# Designing a minibinder against a streptococcal lysozyme

An exposed β-strand edge poses a double chemical problem: its backbone needs hydrogen-bond partners, while the nonpolar side chains around it need cover from water. This site on a GH25 family lysozyme from Streptococcus presented both demands, with charged residues at its rim.

Target sequence, possibly one domain of the protein: MKKNDYFIDVSSYQSADLTAICQAAGTRKTIIKVSEGTGYLSPNRFTQAQTSEPIGYYHFARFGGNVSQAVAEANYFLANLPTKTPYLVCD

Starting minibinder, 69 residues: QPVPLLSDDPAALRALRARFAAAGAPPDAVLIVIDRHRGRVYIALPDGRLVSIPESEFGRYLRRLERDR

Backbone model:
Amino acid sequence: MKKNDYFIDVSSYQSADLTAICQAAGTRKTIIKVSEGTGYLSPNRFTQAQTSEPIGYYHFARFGGNVSQAVAEANYFLANLPTKTPYLVCD
Amino acid sequence: QPVPLLSDDPAALRALRARFAAAGAPPDAVLIVIDRHRGRVYIALPDGRLVSIPESEFGRYLRRLERDR
């Protein structure tokens, strides 16, 4: 989990219910991991979205220089977003 | 062989944005690419501006964008 002045960055390493974490961090704003490559979805993404105020979602890229894989990963990420948010992050 | 890499290539960032739009991303979304190797964050704003900042500034910059929305 990364903390800064504005939001926290969460993935399956954090609990699905983010209430306590957000209270301790002093913010409910989150960027939540959704996906990695084309074969992994965070099991916590929906509950984390429901127990925080998501400003964005992130995808961990596995495509390297492969354009077809990058398209596939973008489609996979966008198809599995829990809510609409202003920030879409590729890591 | 060229990847849409966003570090020093504005055309690559525009291409990645176009692919996100084709996949259904909202047109008002802000696309953010984190380059941990270089310690930089690249941000494609909906109005077409491209921004590069140090990774350490990402949270502060995002806070400013939210305040101004």
């Amino acid at each position: 989990m990364k903390k800064n002045d504005y939001f926290i960055d969460v993935s399956s390493y954090q609990s699905a219910d983010l209430t306590a974490i957000c209270q301790a961090a002093g913010t409910r704003k989150t960027i939540i991991k959704v996906s990695e490559g084309t074969g992994y979805l965070s099991p916590n993404r929906f509950t984390q979205a429901q127990t925080s105020e998501p400003i964005g979602y992130y995808h961990f890229a596995r495509f390297g220089g492969n354009v077809s894989q990058a398209v596939a990963e973008a489609n996979y990420f966008l198809a599995n977003l829990p809510t609409k948010t202003p920030y879409l992050v590729c890591d | 062989q060229p990847v849409p890499l966003l570090s020093d290539d504005p055309a690559a960032l525009r291409a990645l944005r176009a692919r996100f739009a084709a996949a259904g991303a909202p047109p008002d979304a802000v696309l953010i690419v984190i380059d941990r190797h270089r310690g930089r964050v690249y941000i494609a704003l909906p109005d077409g501006r491209l921004v590069s900042i140090p990774e350490s500034e990402f949270g502060r910059y995002l806070r400013r964008l939210e305040r101004d929305r």

All structures and outcomes here were computed predictions, and none was checked by experiment.

In the starting model, binder strand residues V30, I32 and I34 paired with the backbone of target P86, L88 and C90. The binder's first helix lay against the target helix bearing V71 and L78, and its second faced target Y6, F7 and Y87. Each design carried substitutions in the binder and was compared with the template, meaning the best design up to that point.

## The strand and its flanking helices

R19->Q, in the first helix, came out far behind in the prediction. Arginine had rested against target V71, and the glutamine design could not be placed reliably on the target. The side chain became shorter and neutral, but the old contact alone did not explain so large a drop.

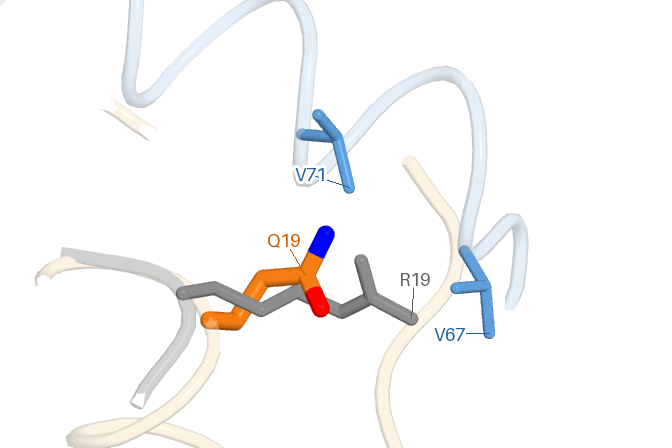
R19->Q overlaid on the template's pose near target V67 and V71, with the old side chain gray, the new one orange and target residues blue. Dashes in these pictures mark polar contacts in a single prediction; the text counts only contacts that most of the models share.

I32->T + I34->V + E66->W ranked far lower. The strand isoleucines had covered target Y87, V89 and D91 between them, while E66, in the second helix, had hydrogen-bonded to target Y6 and Y87. No dependable complex emerged. Reduced nonpolar cover and the missing carboxylate were both plausible causes, and could not be separated.

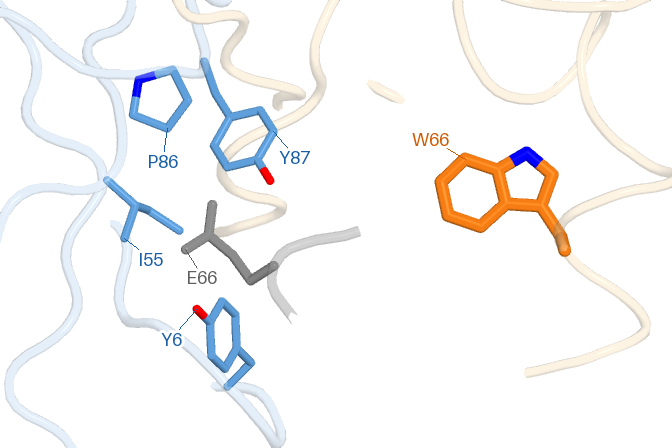
E66->W overlaid on the template's pose, with target Y6, I55, P86 and Y87.

With F20->M + V30->L + L62->F, the design fell far behind. F20, in the first helix, had lain against target A74, F77 and L78; V30 had touched target Y87; and L62, in the second helix, had met target F7 and Y87. Reshaping all three nonpolar contacts may have spoiled the fit, though the model was too uncertain to show how.

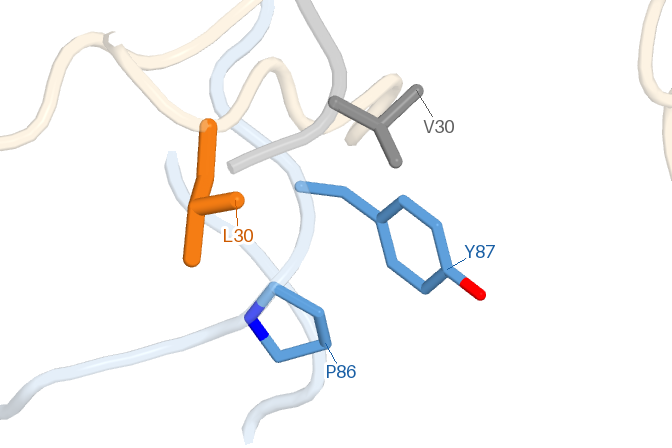
V30->L overlaid on the template's pose, beside target P86 and Y87.

## The second helix and the target's tyrosines

E66->R ranked lower than the template. Glutamate could accept hydrogen bonds from target Y6 and Y87, whereas arginine is a longer, oppositely charged donor. That mismatch was a likely cause, but the new contacts could not be read with confidence.

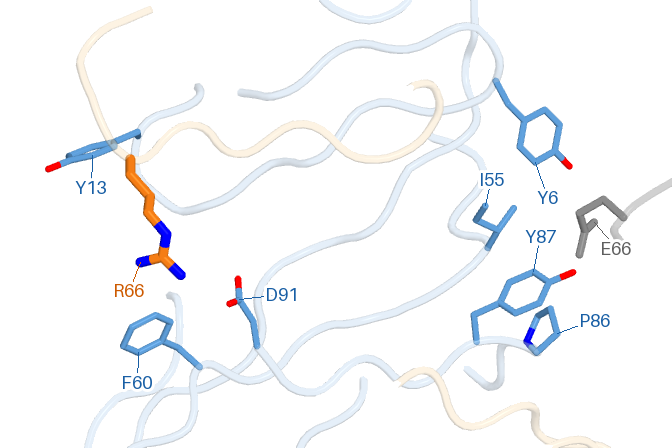
E66->R overlaid on the template's pose, with target residues including Y6, P86 and Y87.

L65->M, in the second helix, came out ahead in the prediction. Both side chains leaned on target Y87, and flexible, unbranched methionine may have fitted the ring better. Elsewhere, binder E66 gained a salt bridge to target K29, binder R63 reached target F7, and binder R36 no longer sat near the like charge of target K2. Packing was lost between binder F58 and target F7, and between binder E66 and target Y6. This design became the template.

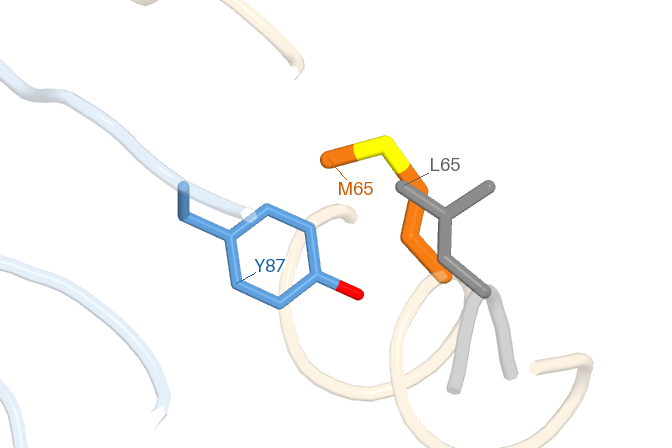
L65->M beside target Y87.

## The strand pairing and its surroundings

P26->R + I32->T + R67->D ranked far lower. Loop residue P26 had touched target K84, I32 had covered target Y87 and V89, and R67, in the second helix, had formed a salt bridge with target D5. No reliable arrangement was found. Like charges near K84 and D5, or the more polar strand, could each have contributed.

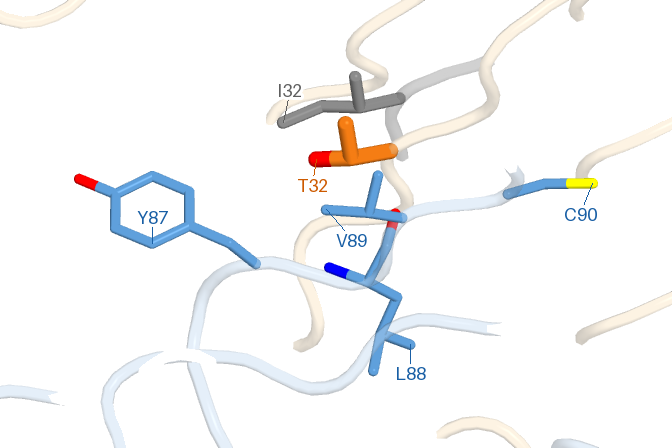
I32->T overlaid on the template's pose, along target Y87, L88, V89 and C90.

I32->L alone left the design far behind. Isoleucine had lain against target Y87 and V89 while its backbone bonded to target L88 and C90; with leucine, the binder's placement became uncertain. The two residues are equal in size and similarly nonpolar, so shape probably mattered: isoleucine branches at the β-carbon, which suits a strand.

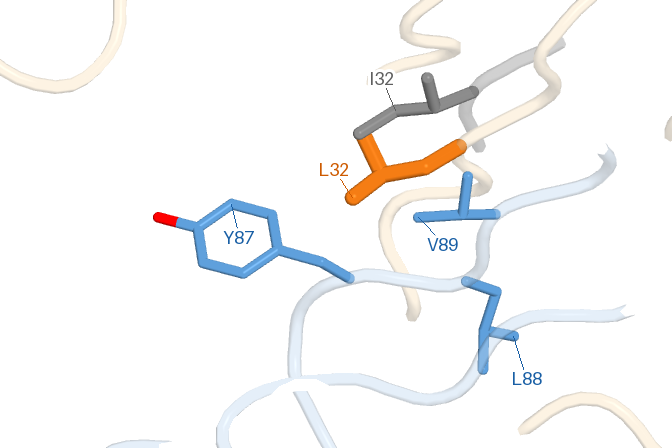
I32->L overlaid on the template's pose, with target Y87, L88 and V89.

## The binder's C-terminal edge

D68->W, at the end of the second helix, ranked far lower. Neither residue kept a steady contact with the target. Binder F58 regained target F7, while binder R63 lost it and binder E66 lost its salt bridge to target K29. The effect was presumably indirect, and these shifts did not account for its size.

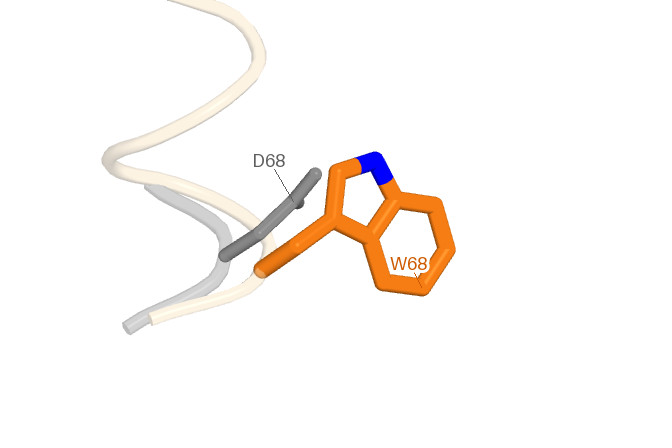
D68->W with the old binder overlaid on the new pose and no target residue near enough to draw.

For R69->K, at the binder's tip, the prediction was far behind the template. Arginine had rested on target P86, whereas lysine only grazed P86 and Y87. Binder E66 lost its backbone hydrogen bond to target Y87 and its packing against target K29, and binder R63 left target F7. Since the charge was unchanged, arginine's reach or flat guanidinium group may have mattered.

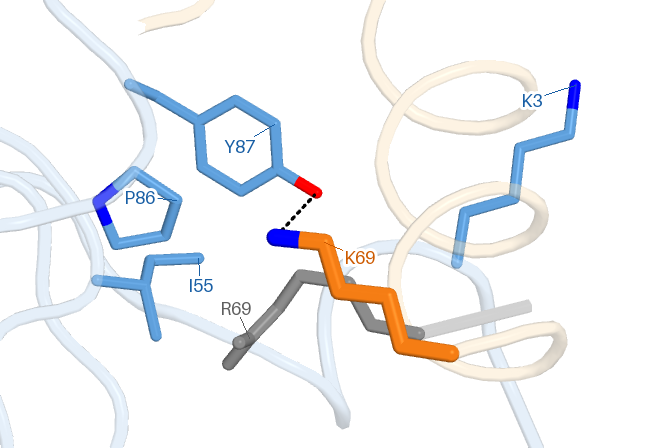
R69->K with target K3, I55, P86 and Y87.

## The aromatic patch and the N-terminal loop

S7->A + L31->V + L62->I ranked higher. Loop position 7 had no lasting target contact before or after, and strand position 31 drew back to a glancing touch on target L88. I62 kept leucine's contacts with target F7 and Y87. Binder F58 returned to target F7 and binder E66 to packing on target Y6, while the R63 contact with F7 and the E66 salt bridge to target K29 disappeared.

A better fit against the aromatic rings was possible, but similar shifts had accompanied D68->W, and no single substitution could be credited. All three joined M65 in the template.

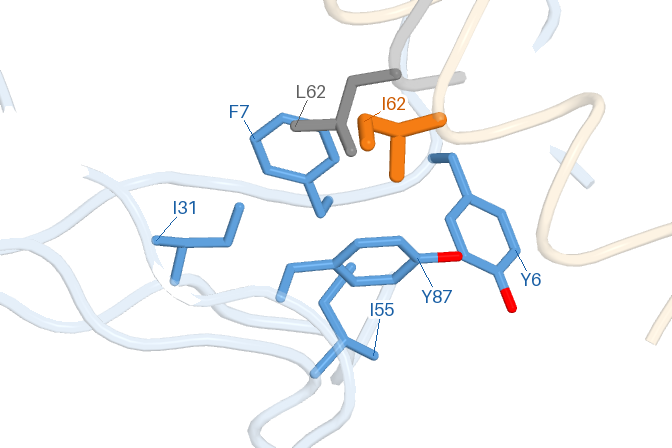
L62->I among target Y6, F7, I31, I55 and Y87.

V3->A came out about level. Both side chains merely brushed target G64 from the N-terminal loop, so trimming valine probably removed little from the interface. The template kept V3.

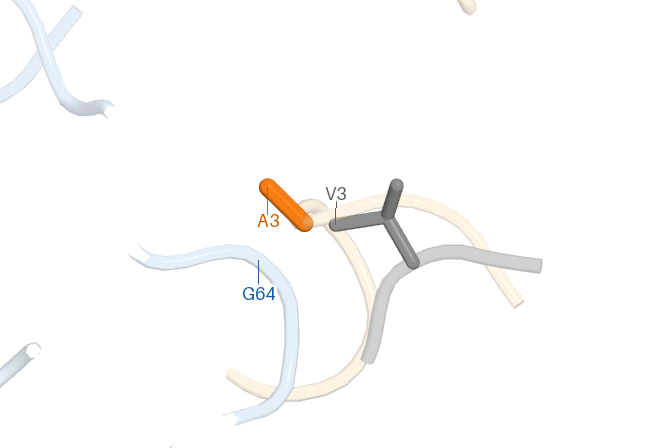
V3->A near target G64.

## The nonpolar faces beside the strand

F20->M + V31->W + R63->T ranked far below the template. F20 had spanned target A74, F77, L78 and L88, but methionine reached only A74 and L78. W31 now touched F77, L78 and L88, T63 retained the contact with target Y6, and binder F58 lost target F7. Tryptophan thus met the residues that position 20 had given up, which suggested that touching the same surface did not guarantee an equivalent fit.

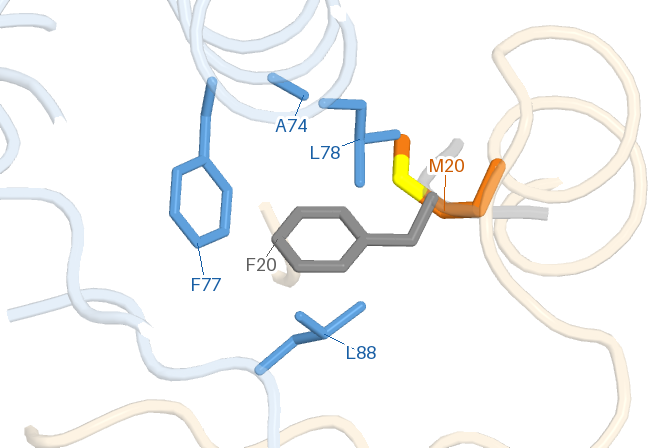
F20->M with target A74, F77, L78 and L88.

The combination F20->W + A25->G + A29->R came out far behind. F20 had occupied the nonpolar patch, with loop residues A25 and A29 against target L78 and L88, respectively. No trustworthy placement remained. A larger ring, a looser loop and a charge beside leucine were all possible liabilities.

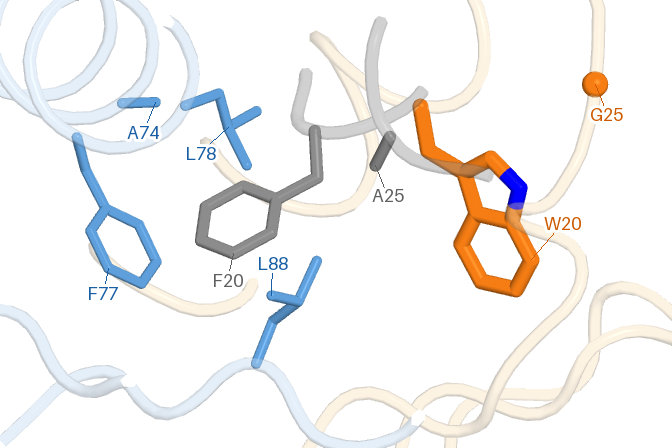
F20->W + A25->G overlaid on the template's pose, with target A74, F77, L78 and L88.

A25->W ranked lower. Alanine had sat against target L78, whereas tryptophan met target L88 instead. Binder R19 lost target V71, and binder F20 lost target A74 and F77, suggesting that the bulky indole displaced the first helix.

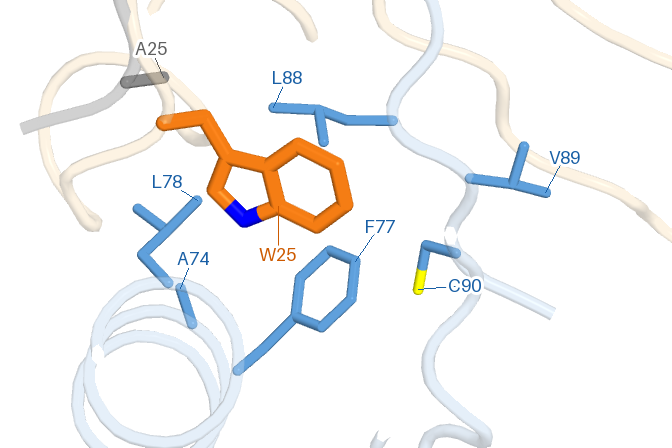
A25->W with the old binder overlaid on the new pose, near target residues including F77, L78 and L88.

V3->Y + I32->V + F58->M fell far behind in the prediction. V3 had skimmed target G64, I32 had covered target Y87 and V89, and F58, in the second helix, had met target F7. The new complex was too uncertain to interpret. Valine kept β-branching but offered less bulk, and methionine removed a ring-to-ring contact; either change, or the added tyrosine, might have been responsible.

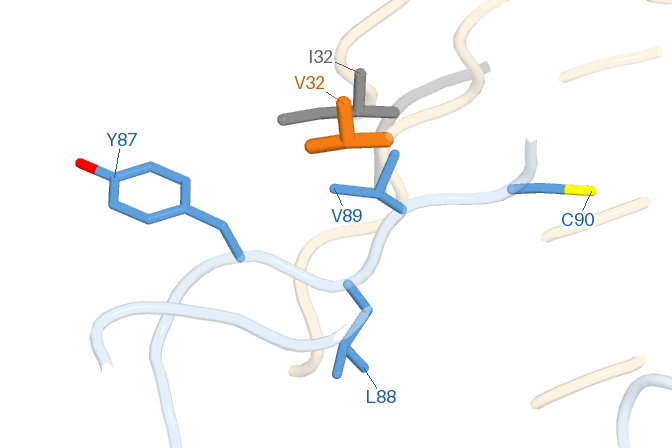
I32->V overlaid on the template's pose, along target Y87, L88, V89 and C90.

R19->Q, made on the template carrying A7, V31, I62 and M65, came out ahead and was kept. Glutamine lay against target V71 just as arginine had, so the contacts did not explain the gain. The same substitution had ranked far lower in the starting design, indicating that its predicted effect depended on the surrounding sequence.

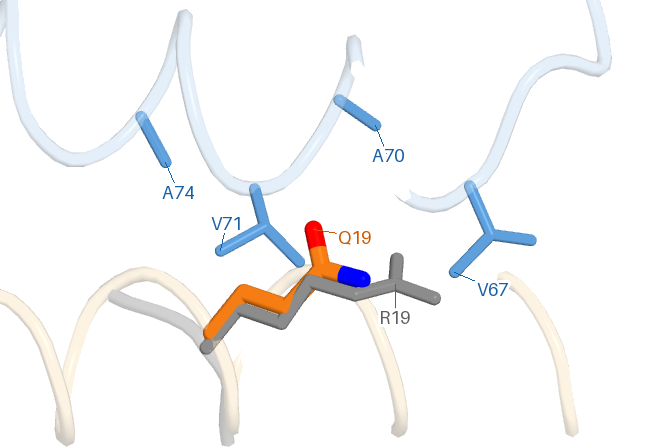
R19->Q with target V67, A70, V71 and A74.

## What the interface asked of a binder

The best design overall carried S7->A + R19->Q + L31->V + L62->I + L65->M. It ranked far higher than the start and had a confidently predicted interface.

Its sequence: QPVPLLADDPAALRALRAQFAAAGAPPDAVVIVIDRHRGRVYIALPDGRLVSIPESEFGRYIRRMERDR

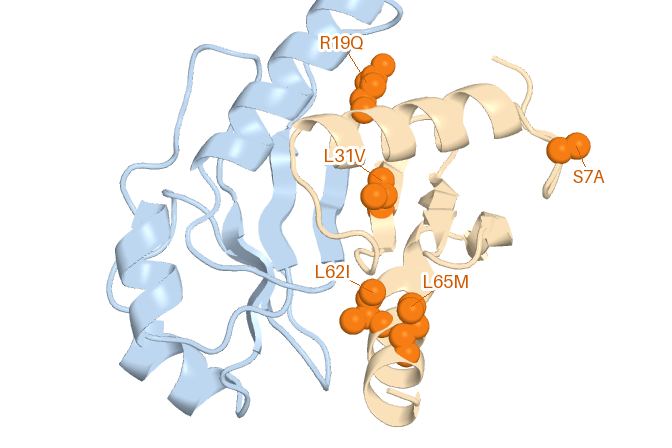
The final complex, with the target pale blue, the binder pale orange and side chains that differ from the start as orange spheres.

The predictions favored a binder strand pairing through V30, I32 and I34, with isoleucine at 32 over target Y87 and V89. On one side, the best design retained F20 against target A74, F77, L78 and L88, with small alanines at binder positions 23, 25 and 29. Glutamine at 19 was favored only in the later background.

On the other side, the predictions favored nonpolar binder residues F58, I62 and M65 against the target's aromatic patch, with E66 hydrogen-bonding to target Y87. Of these, only methionine's benefit was isolated. At the rim, binder R36, E55 and R63 formed modelled salt bridges with target D91, K2 and D5, respectively.

Single substitutions argued against leucine at 32, tryptophan at 25 or 68, arginine at 66 and lysine at 69. Replacing F20 was disfavored too, although it was tested only alongside other changes. At this site, preserving size or charge alone was not enough to preserve the predicted fit.